Nanobody mutants against a bacterial phosphoesterase

The target, a bacterial phosphoesterase: MSAEEPRTARIGVISDTHGHLGAEALEALAGVDHIIHAGDIGNPSILMELEAIAPVTAVLGNGDSALAVFGLRAVERVVVAGIRFLVVHIPADVVRRQDVDVIVVGHTHRPQVRRDDGVLYVNPGSPSRSRGDGHTIALIDIVDGRADARIVPLDRA

The starting nanobody, numbered sequentially along its chain: QVQLVESGGGVVQTGDSLMLSCTVSGHISSRAAMGWFRQTPRKQREFVAAISSRGIVTIYGNSVKGRFTVSRDNAKNMVYLRMNSLKPEDTAVYFCAVDENALRLNRRPESYDYWGQGTQVTVSS

The two are predicted to dock like this:
Amino acid sequence: MSAEEPRTARIGVISDTHGHLGAEALEALAGVDHIIHAGDIGNPSILMELEAIAPVTAVLGNGDSALAVFGLRAVERVVVAGIRFLVVHIPADVVRRQDVDVIVVGHTHRPQVRRDDGVLYVNPGSPSRSRGDGHTIALIDIVDGRADARIVPLDRA
Amino acid sequence: QVQLVESGGGVVQTGDSLMLSCTVSGHISSRAAMGWFRQTPRKQREFVAAISSRGIVTIYGNSVKGRFTVSRDNAKNMVYLRMNSLKPEDTAVYFCAVDENALRLNRRPESYDYWGQGTQVTVSS
Repeated sequence: MSAEEPRTARIGVISDTHGHLGAEALEALAGVDHIIHAGDIGNPSILMELEAIAPVTAVLGNGDSALAVFGLRAVERVVVAGIRFLVVHIPADVVRRQDVDVIVVGHTHRPQVRRDDGVLYVNPGSPSRSRGDGHTIALIDIVDGRADARIVPLDRA
Repeated sequence: QVQLVESGGGVVQTGDSLMLSCTVSGHISSRAAMGWFRQTPRKQREFVAAISSRGIVTIYGNSVKGRFTVSRDNAKNMVYLRMNSLKPEDTAVYFCAVDENALRLNRRPESYDYWGQGTQVTVSS
């Protein structure tokens, strides 16, 4: 690569919007370089709102069959700033962890960040449908070939 | 009047590496994504790789994942495909393409607005 760049990026990670995306989520995503949506999008307007912020990688959730006509797939593998991502909606559907640096899932609406055997596992929770852990998204920062994630609580008043 | 010209094709042996280049001339959107596709006789064009406008996001077809790398140099209006560990089934005409209004990286040829004429890669066993 003639340019050594970029090896830094900030990624917004969101899931389980179920057709609703509030101002707090949009504000928390402002300025990111890329957005990953881990499924259960709800309707196409969610993608359009996210695409106004940054380019989007999205997978189909179990409730998204109508969105398949837009070319979305159930599993995506993408590389962002040299970091290899596997995105799939349901945690139990994760297979083939080799050659993957980060796994992004959704479905449970329960935010989680953990690292196992060098692989970063991220569930951003849901910005709109809590299962007792509040409304959340996640941010992943990539710096010098390392990805680190944090859960971002949203203010619901 | 966007034009795409691929180069770097040729005849190689199984296990070899090869780098293809694509020169883009004319005006395209600063948000444009670039894709690589390949085609054998009597088959549809197969997705190989795509790269975002800033070059930080890439995706790959299943048959080339781990072996091929796409990159771009926006200052030179060049897109590259590095192909490692080549196999006879990689034999094809390789095309670069522009998705000028890409909001997502797309695997479908129908989403791409401009195409090159292709370069032949032949991998001998």

All structures and binding effects described here were computed, and none was measured.

1. For the nanobody in complex with the target, R54K+I56L was predicted to enhance affinity. Both mutations lay in CDR2. R54 had formed a salt bridge with target D33, whereas K54 made no lasting contact. I56 had rested on target P6, while L56 packed against target A9, D33, V80 and A81 and kept the backbone hydrogen bond with A81. The broader packing may have outweighed the lost salt bridge, although neither mutation was tested alone. This mutant became the working design.

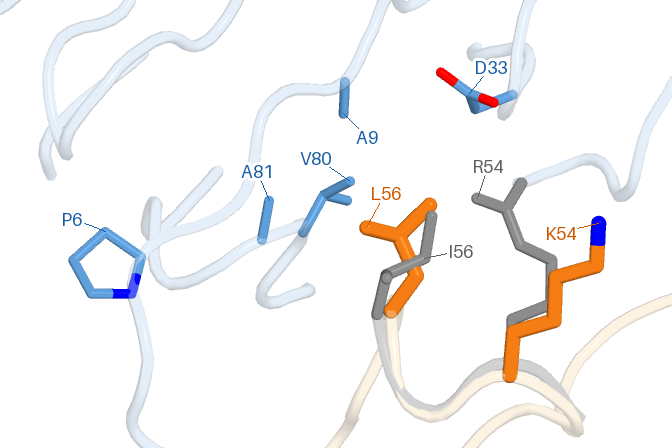
R54K+I56L near target P6, A9, D33, V80 and A81, with old side chains in gray, new ones in orange and target residues in blue. Each close-up shows one of several predicted models, with close polar atoms joined by dashes; the text counts only contacts that most of the models share.

2. In terms of predicted binding, V57I was a large step backward from the working design. In CDR2, V57 had packed against H34 and V80, both on target strands. With isoleucine there, the complex could not be modelled reliably, so no new contacts could be read. One inference was that valine already filled the space and an extra carbon did not fit.

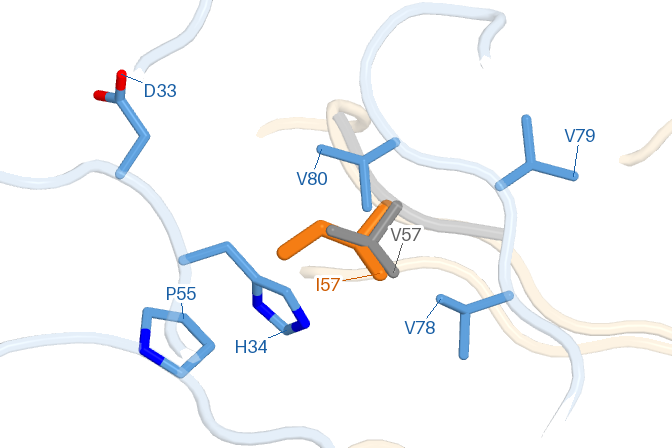
V57I with target H34, V78, V79 and V80.

3. After L56V, the nanobody was expected to hold the target far more loosely than the working design did. L56 had combined its backbone bond to target A81 with packing on target A9, D33, V80 and A81. The mutant gave no dependable binding geometry. Valine is shorter than leucine and branches closer to the backbone, so it may have been unable to span that patch.

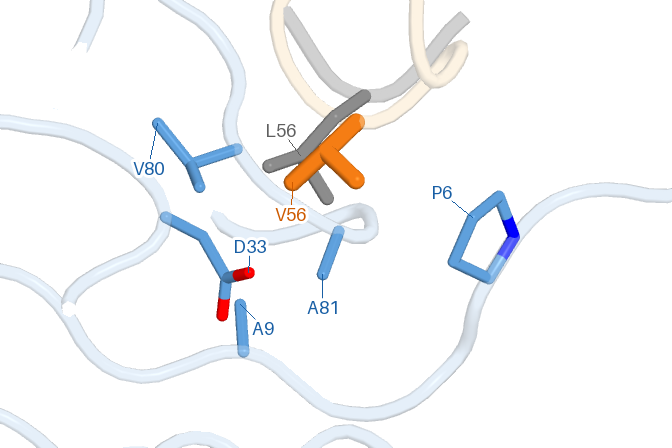
L56V with target P6, A9, D33, V80 and A81.

4. With R104V+R108L, both in CDR3, the model showed a large loss of affinity relative to the working design. R104 had hydrogen-bonded to the backbone of target F70 and packed on target L72. V104 lay against target V56 and L72, but its side chain could donate no hydrogen bond. R108 had only grazed target V69, F70 and G71, and L108 settled on G71. Elsewhere, nanobody L103 gained packing on target M48, and nanobody N106 bonded to the F70 backbone. These additions apparently did not make up for removing the arginines, whose separate effects were unresolved.

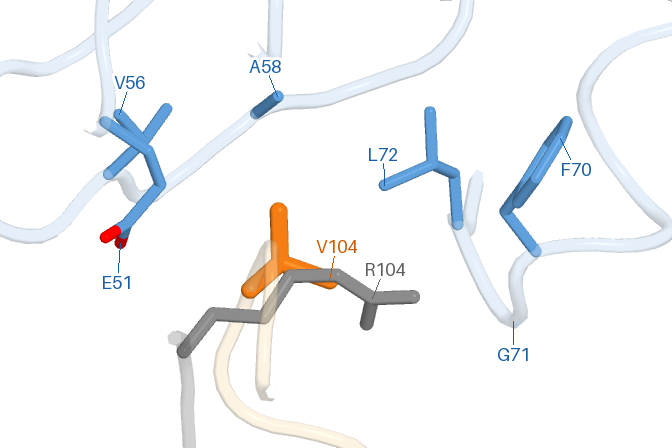
R104V, from R104V+R108L, with target E51, V56, F70, G71 and L72.

5. With V57L+T58A, the predicted association seemed to deteriorate sharply. V57 had sat on target H34 and V80, and its CDR2 neighbor T58 had made a backbone hydrogen bond with target V79. No trustworthy complex emerged for the mutant. Alanine can make the same backbone bond, though it favors an extended strand less than threonine does, and leucine again enlarged position 57. Either mutation could have disturbed the pairing with the target strand.

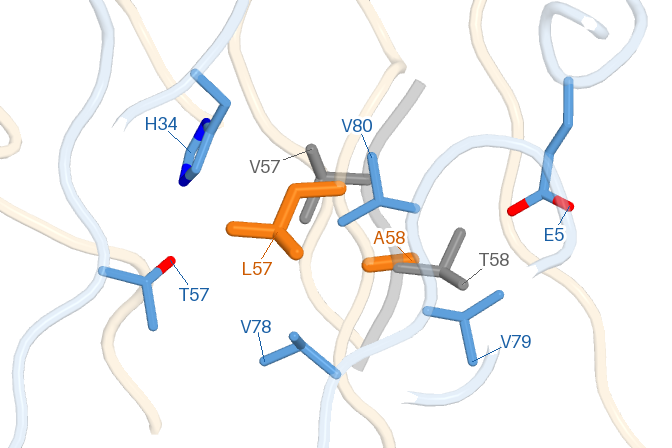
V57L+T58A with target H34, V78, V79 and V80.

6. I59V+R107L was computed to impair binding severely. I59, in CDR2, had packed on target V78. R107, in CDR3, had formed a salt bridge with target E76 and lain against target R73 despite their like charges. The mutant's position on the target was too uncertain to interpret. Valine shortened one side chain and leucine removed the other's charge, but the cost could not be divided between them.

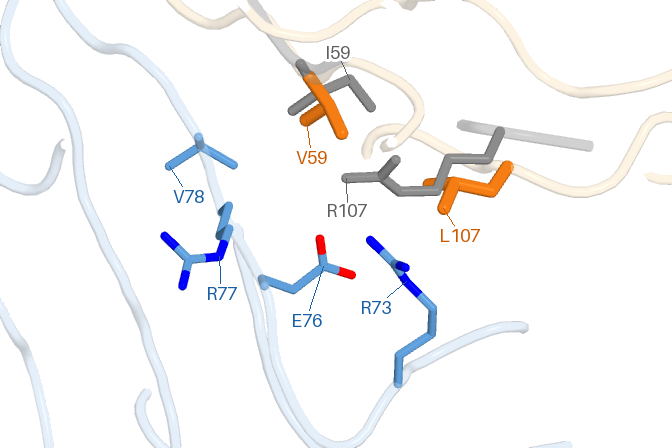
I59V+R107L with target R73, E76, R77 and V78.

7. T58S was predicted to be an affinity-enhancing mutation. Serine kept the backbone hydrogen bond that threonine had made with target V79, as might be expected of a bond that does not involve the side chain. Only a methyl group was removed, and the unchanged contacts did not explain the gain. S58 joined K54 and L56 in the working design.

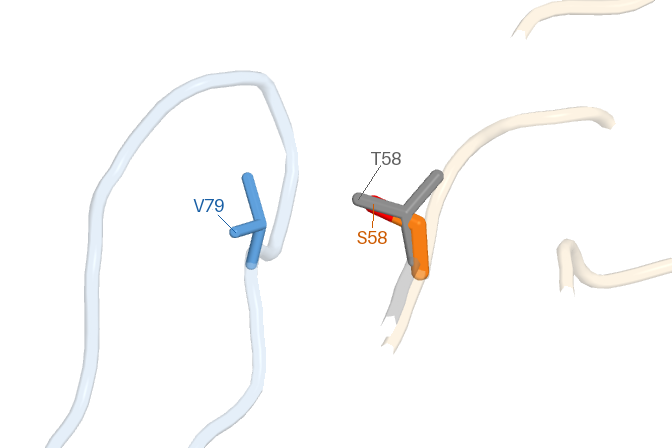
T58S with target V79.

8. For modelled binding, S58W+L103V fell far behind the working design. W58 retained serine's backbone bond with target V79 and added packing on target E5, V79 and G82. In CDR3, V103 rested on target E51, as leucine had, and also made a backbone hydrogen bond with target V56. The contacts therefore offered no reason for the loss. The bulky tryptophan or the branched valine might have introduced strain, and a richer set of contacts was no guarantee of a better design.

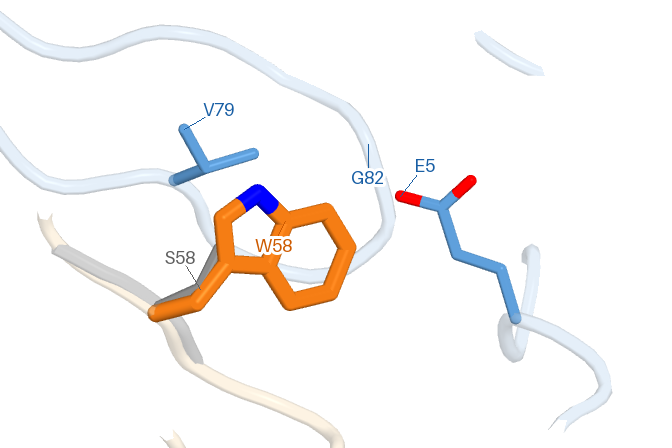
S58W, from S58W+L103V, with target E5, V79 and G82.

9. After R104S, the predicted grip on the target was much looser than that of the working design. Here R104 had formed a salt bridge with E51, on a target helix, and a hydrogen bond with the backbone of target F70. Serine made neither and merely brushed target V56 and L72. As a single mutation, this showed the importance of R104 directly, probably because its long, charged side chain could reach both polar partners.

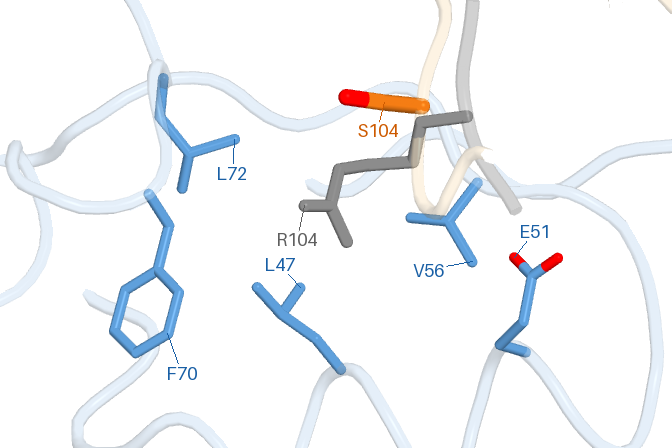
R104S with target L47, E51, V56, F70 and L72.

10. After L103P, the nanobody showed a computed gain in affinity over the working design. Proline kept leucine's packing on target E51 and made a backbone hydrogen bond with target V56, a bond seen in the starting design but absent from the working one. Nanobody R104 gained packing on target V56, while nanobody L56 lost a contact with target P6. Proline restricts the backbone and may have held CDR3 in a suitable shape, with its carbonyl still free to accept a hydrogen bond. P103 was carried forward.

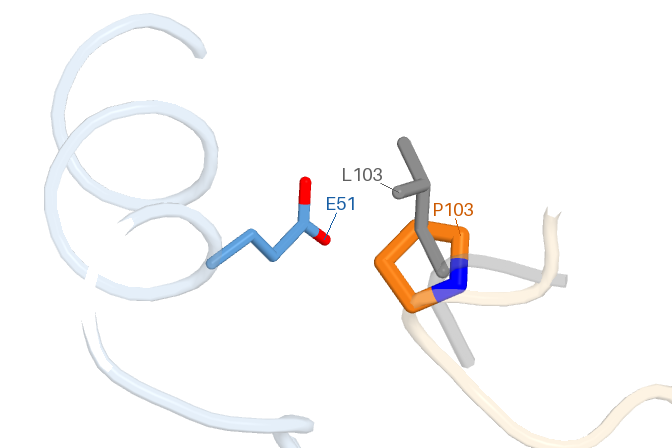
L103P with target E51.

11. With P103K, the modelled association appeared to weaken. Lysine still packed on target E51 but formed no salt bridge with it, despite their opposite charges. The backbone bond with target V56 disappeared, as did the packing of nanobody R104 on that residue. Nanobody G55 gained a backbone hydrogen bond to target R7, which apparently did not compensate. The result fitted the idea that proline helped to position the loop.

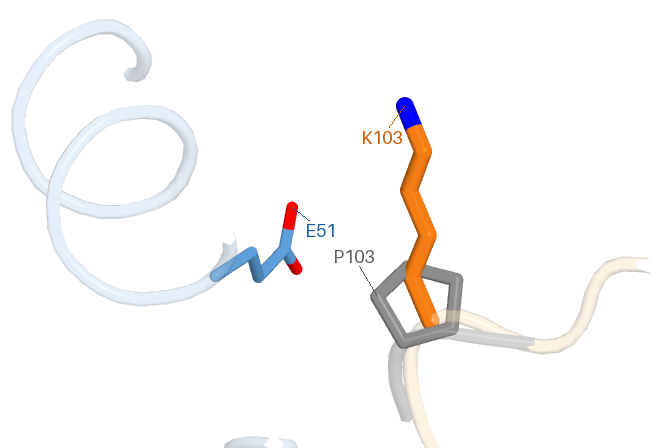
P103K with target E51.

12. P103K+R107D was predicted to impair binding greatly relative to the working design. K103 again touched target E51 without proline's bond to target V56. D107 exchanged arginine's salt bridge with target E76, and its packing on target R73, for a salt bridge with R73. Since P103K alone had cost less, the charge reversal seemed to add harm of its own. The short aspartate relieved a like-charge contact, but it also brought negative charge to a position that had paired with a glutamate.

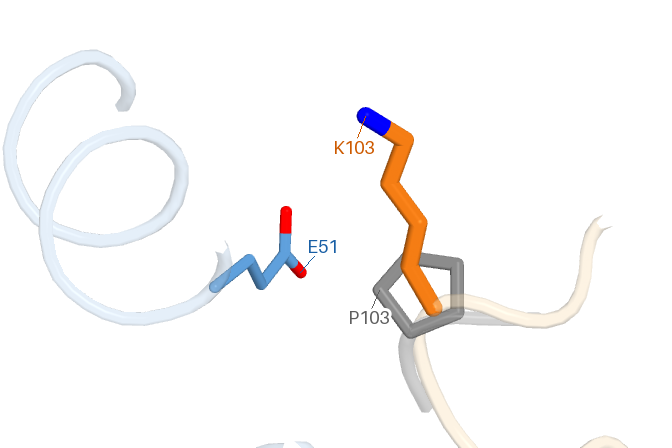
P103K, from P103K+R107D, with target E51.

13. The L56D+R104G mutant was predicted to have much lower affinity than the working design. L56 had packed on target D33 and A81 and bonded to the A81 backbone. R104 had engaged target E51 and F70 through polar bonds while lying against target V56 and L72. No convincing arrangement of the complex was found for the mutant. Aspartate could have been repelled by D33, and glycine removed the whole arginine side chain, so both were plausible causes.

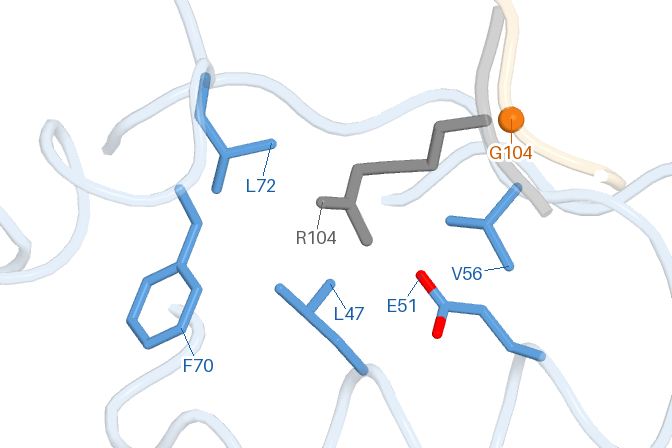
R104G, from L56D+R104G, laid onto the earlier design's pose, with target L47, E51, V56, F70 and L72.

14. In terms of computed binding, I59V+R107G was a major setback from the working design. V59 still packed on target V78, as isoleucine had. G107 had no persistent target contact, giving up both the salt bridge with target E76 and the packing on target R73. The contacts pointed toward position 107, although a cost from I59V could not be excluded.

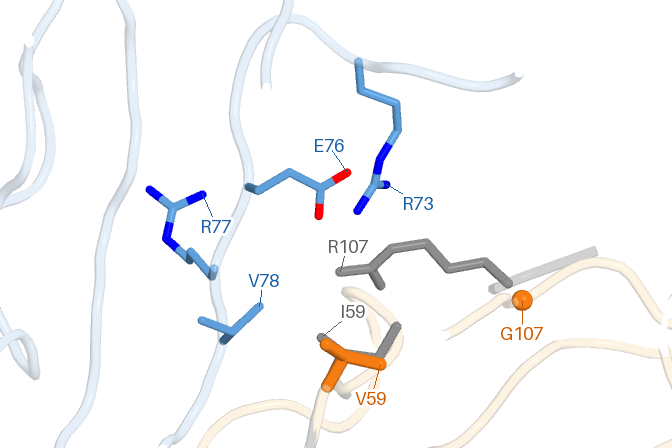
I59V+R107G with target R73, E76, R77 and V78.

15. After R104K, the nanobody was expected to bind far less tightly than the working design. Lysine kept the positive charge but lost the salt bridge with target E51, the bond to the target F70 backbone and the packing on target V56, and only skimmed target G71 and L72. Nanobody P103 also lost its bond with target V56, while nanobody L56 and Y80 picked up contacts with target P6 and A3, respectively. Charge alone seemed insufficient, probably because arginine's flat guanidinium group can donate hydrogen bonds over a wider span than lysine's amine.

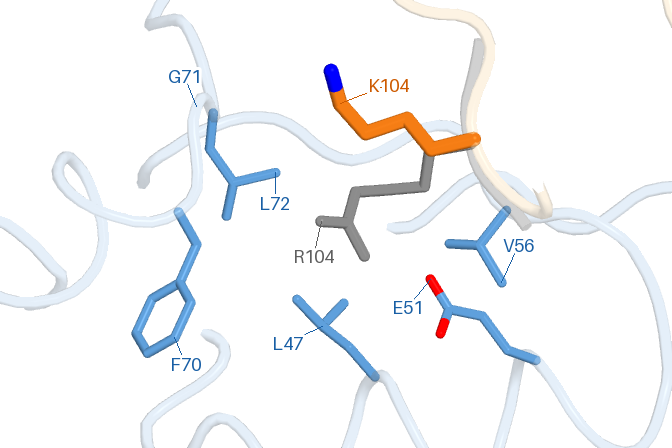
R104K with target L47, E51, V56, F70, G71 and L72.

16. R107Q brought a predicted loss of affinity relative to the working design. Glutamine lost the salt bridge with target E76 and kept only a glancing contact with target R73. This single mutation suggested that arginine's salt bridge and packing were worth more than the repulsion from R73 cost.

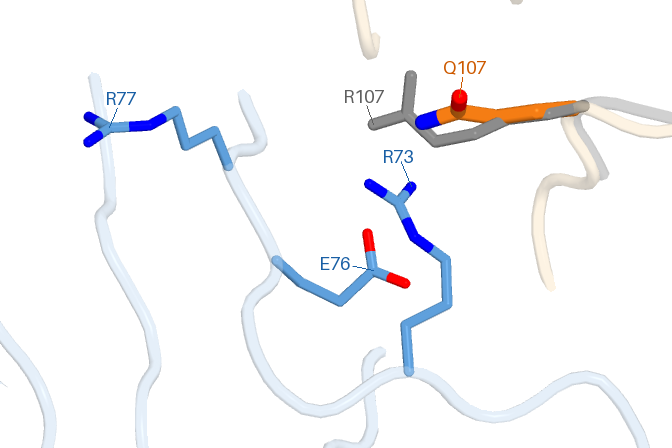
R107Q with target R73, E76 and R77.

The best design overall was mutant 10, which carried R54K+I56L+T58S+L103P. It was predicted to bind far better than the starting nanobody, and its interface was modelled with confidence.

Its sequence: QVQLVESGGGVVQTGDSLMLSCTVSGHISSRAAMGWFRQTPRKQREFVAAISSKGLVSIYGNSVKGRFTVSRDNAKNMVYLRMNSLKPEDTAVYFCAVDENAPRLNRRPESYDYWGQGTQVTVSS

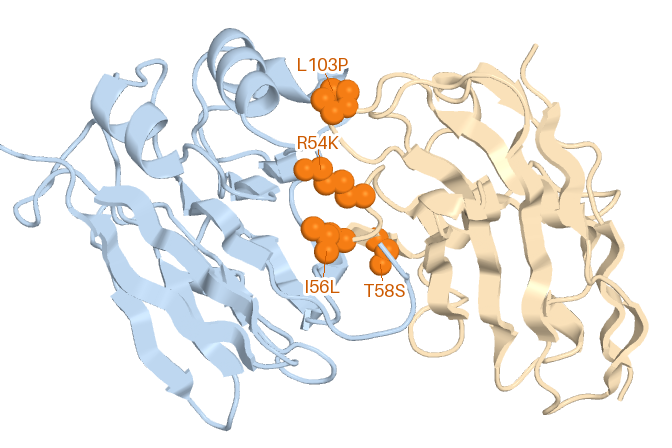
The whole final complex, with the target in pale blue, the nanobody in pale orange and the side chains that differ from the start as orange spheres.

The predictions favored a binder that gripped this target in two places. In the first, CDR2 ran along target V78 to A81, making backbone hydrogen bonds from nanobody positions 56 and 58. The preferred side chains were leucine at 56, against target D33 and A81, valine at 57, against target H34 and V80, and a small serine at 58. Isoleucine stayed at 59, on target V78, although its replacement was never tested alone. Framework Y60 and K65 extended the contact onto target V79 and R77, and the salt bridge from nanobody position 54 appeared dispensable alongside L56.

In the second place, CDR3 was best served by proline at 103, with a backbone bond to target V56, and by two arginines. R104 linked target E51 to the F70 backbone, and R107 paired with target E76 while lying against target R73.

The predictions argued against shortening residue 56, enlarging residue 57, putting lysine at 103, or replacing either of those arginines. Even conservative mutations such as V57I and R104K carried large computed penalties, so this target appeared to select for exact side-chain shape as well as for charge and hydrophobicity.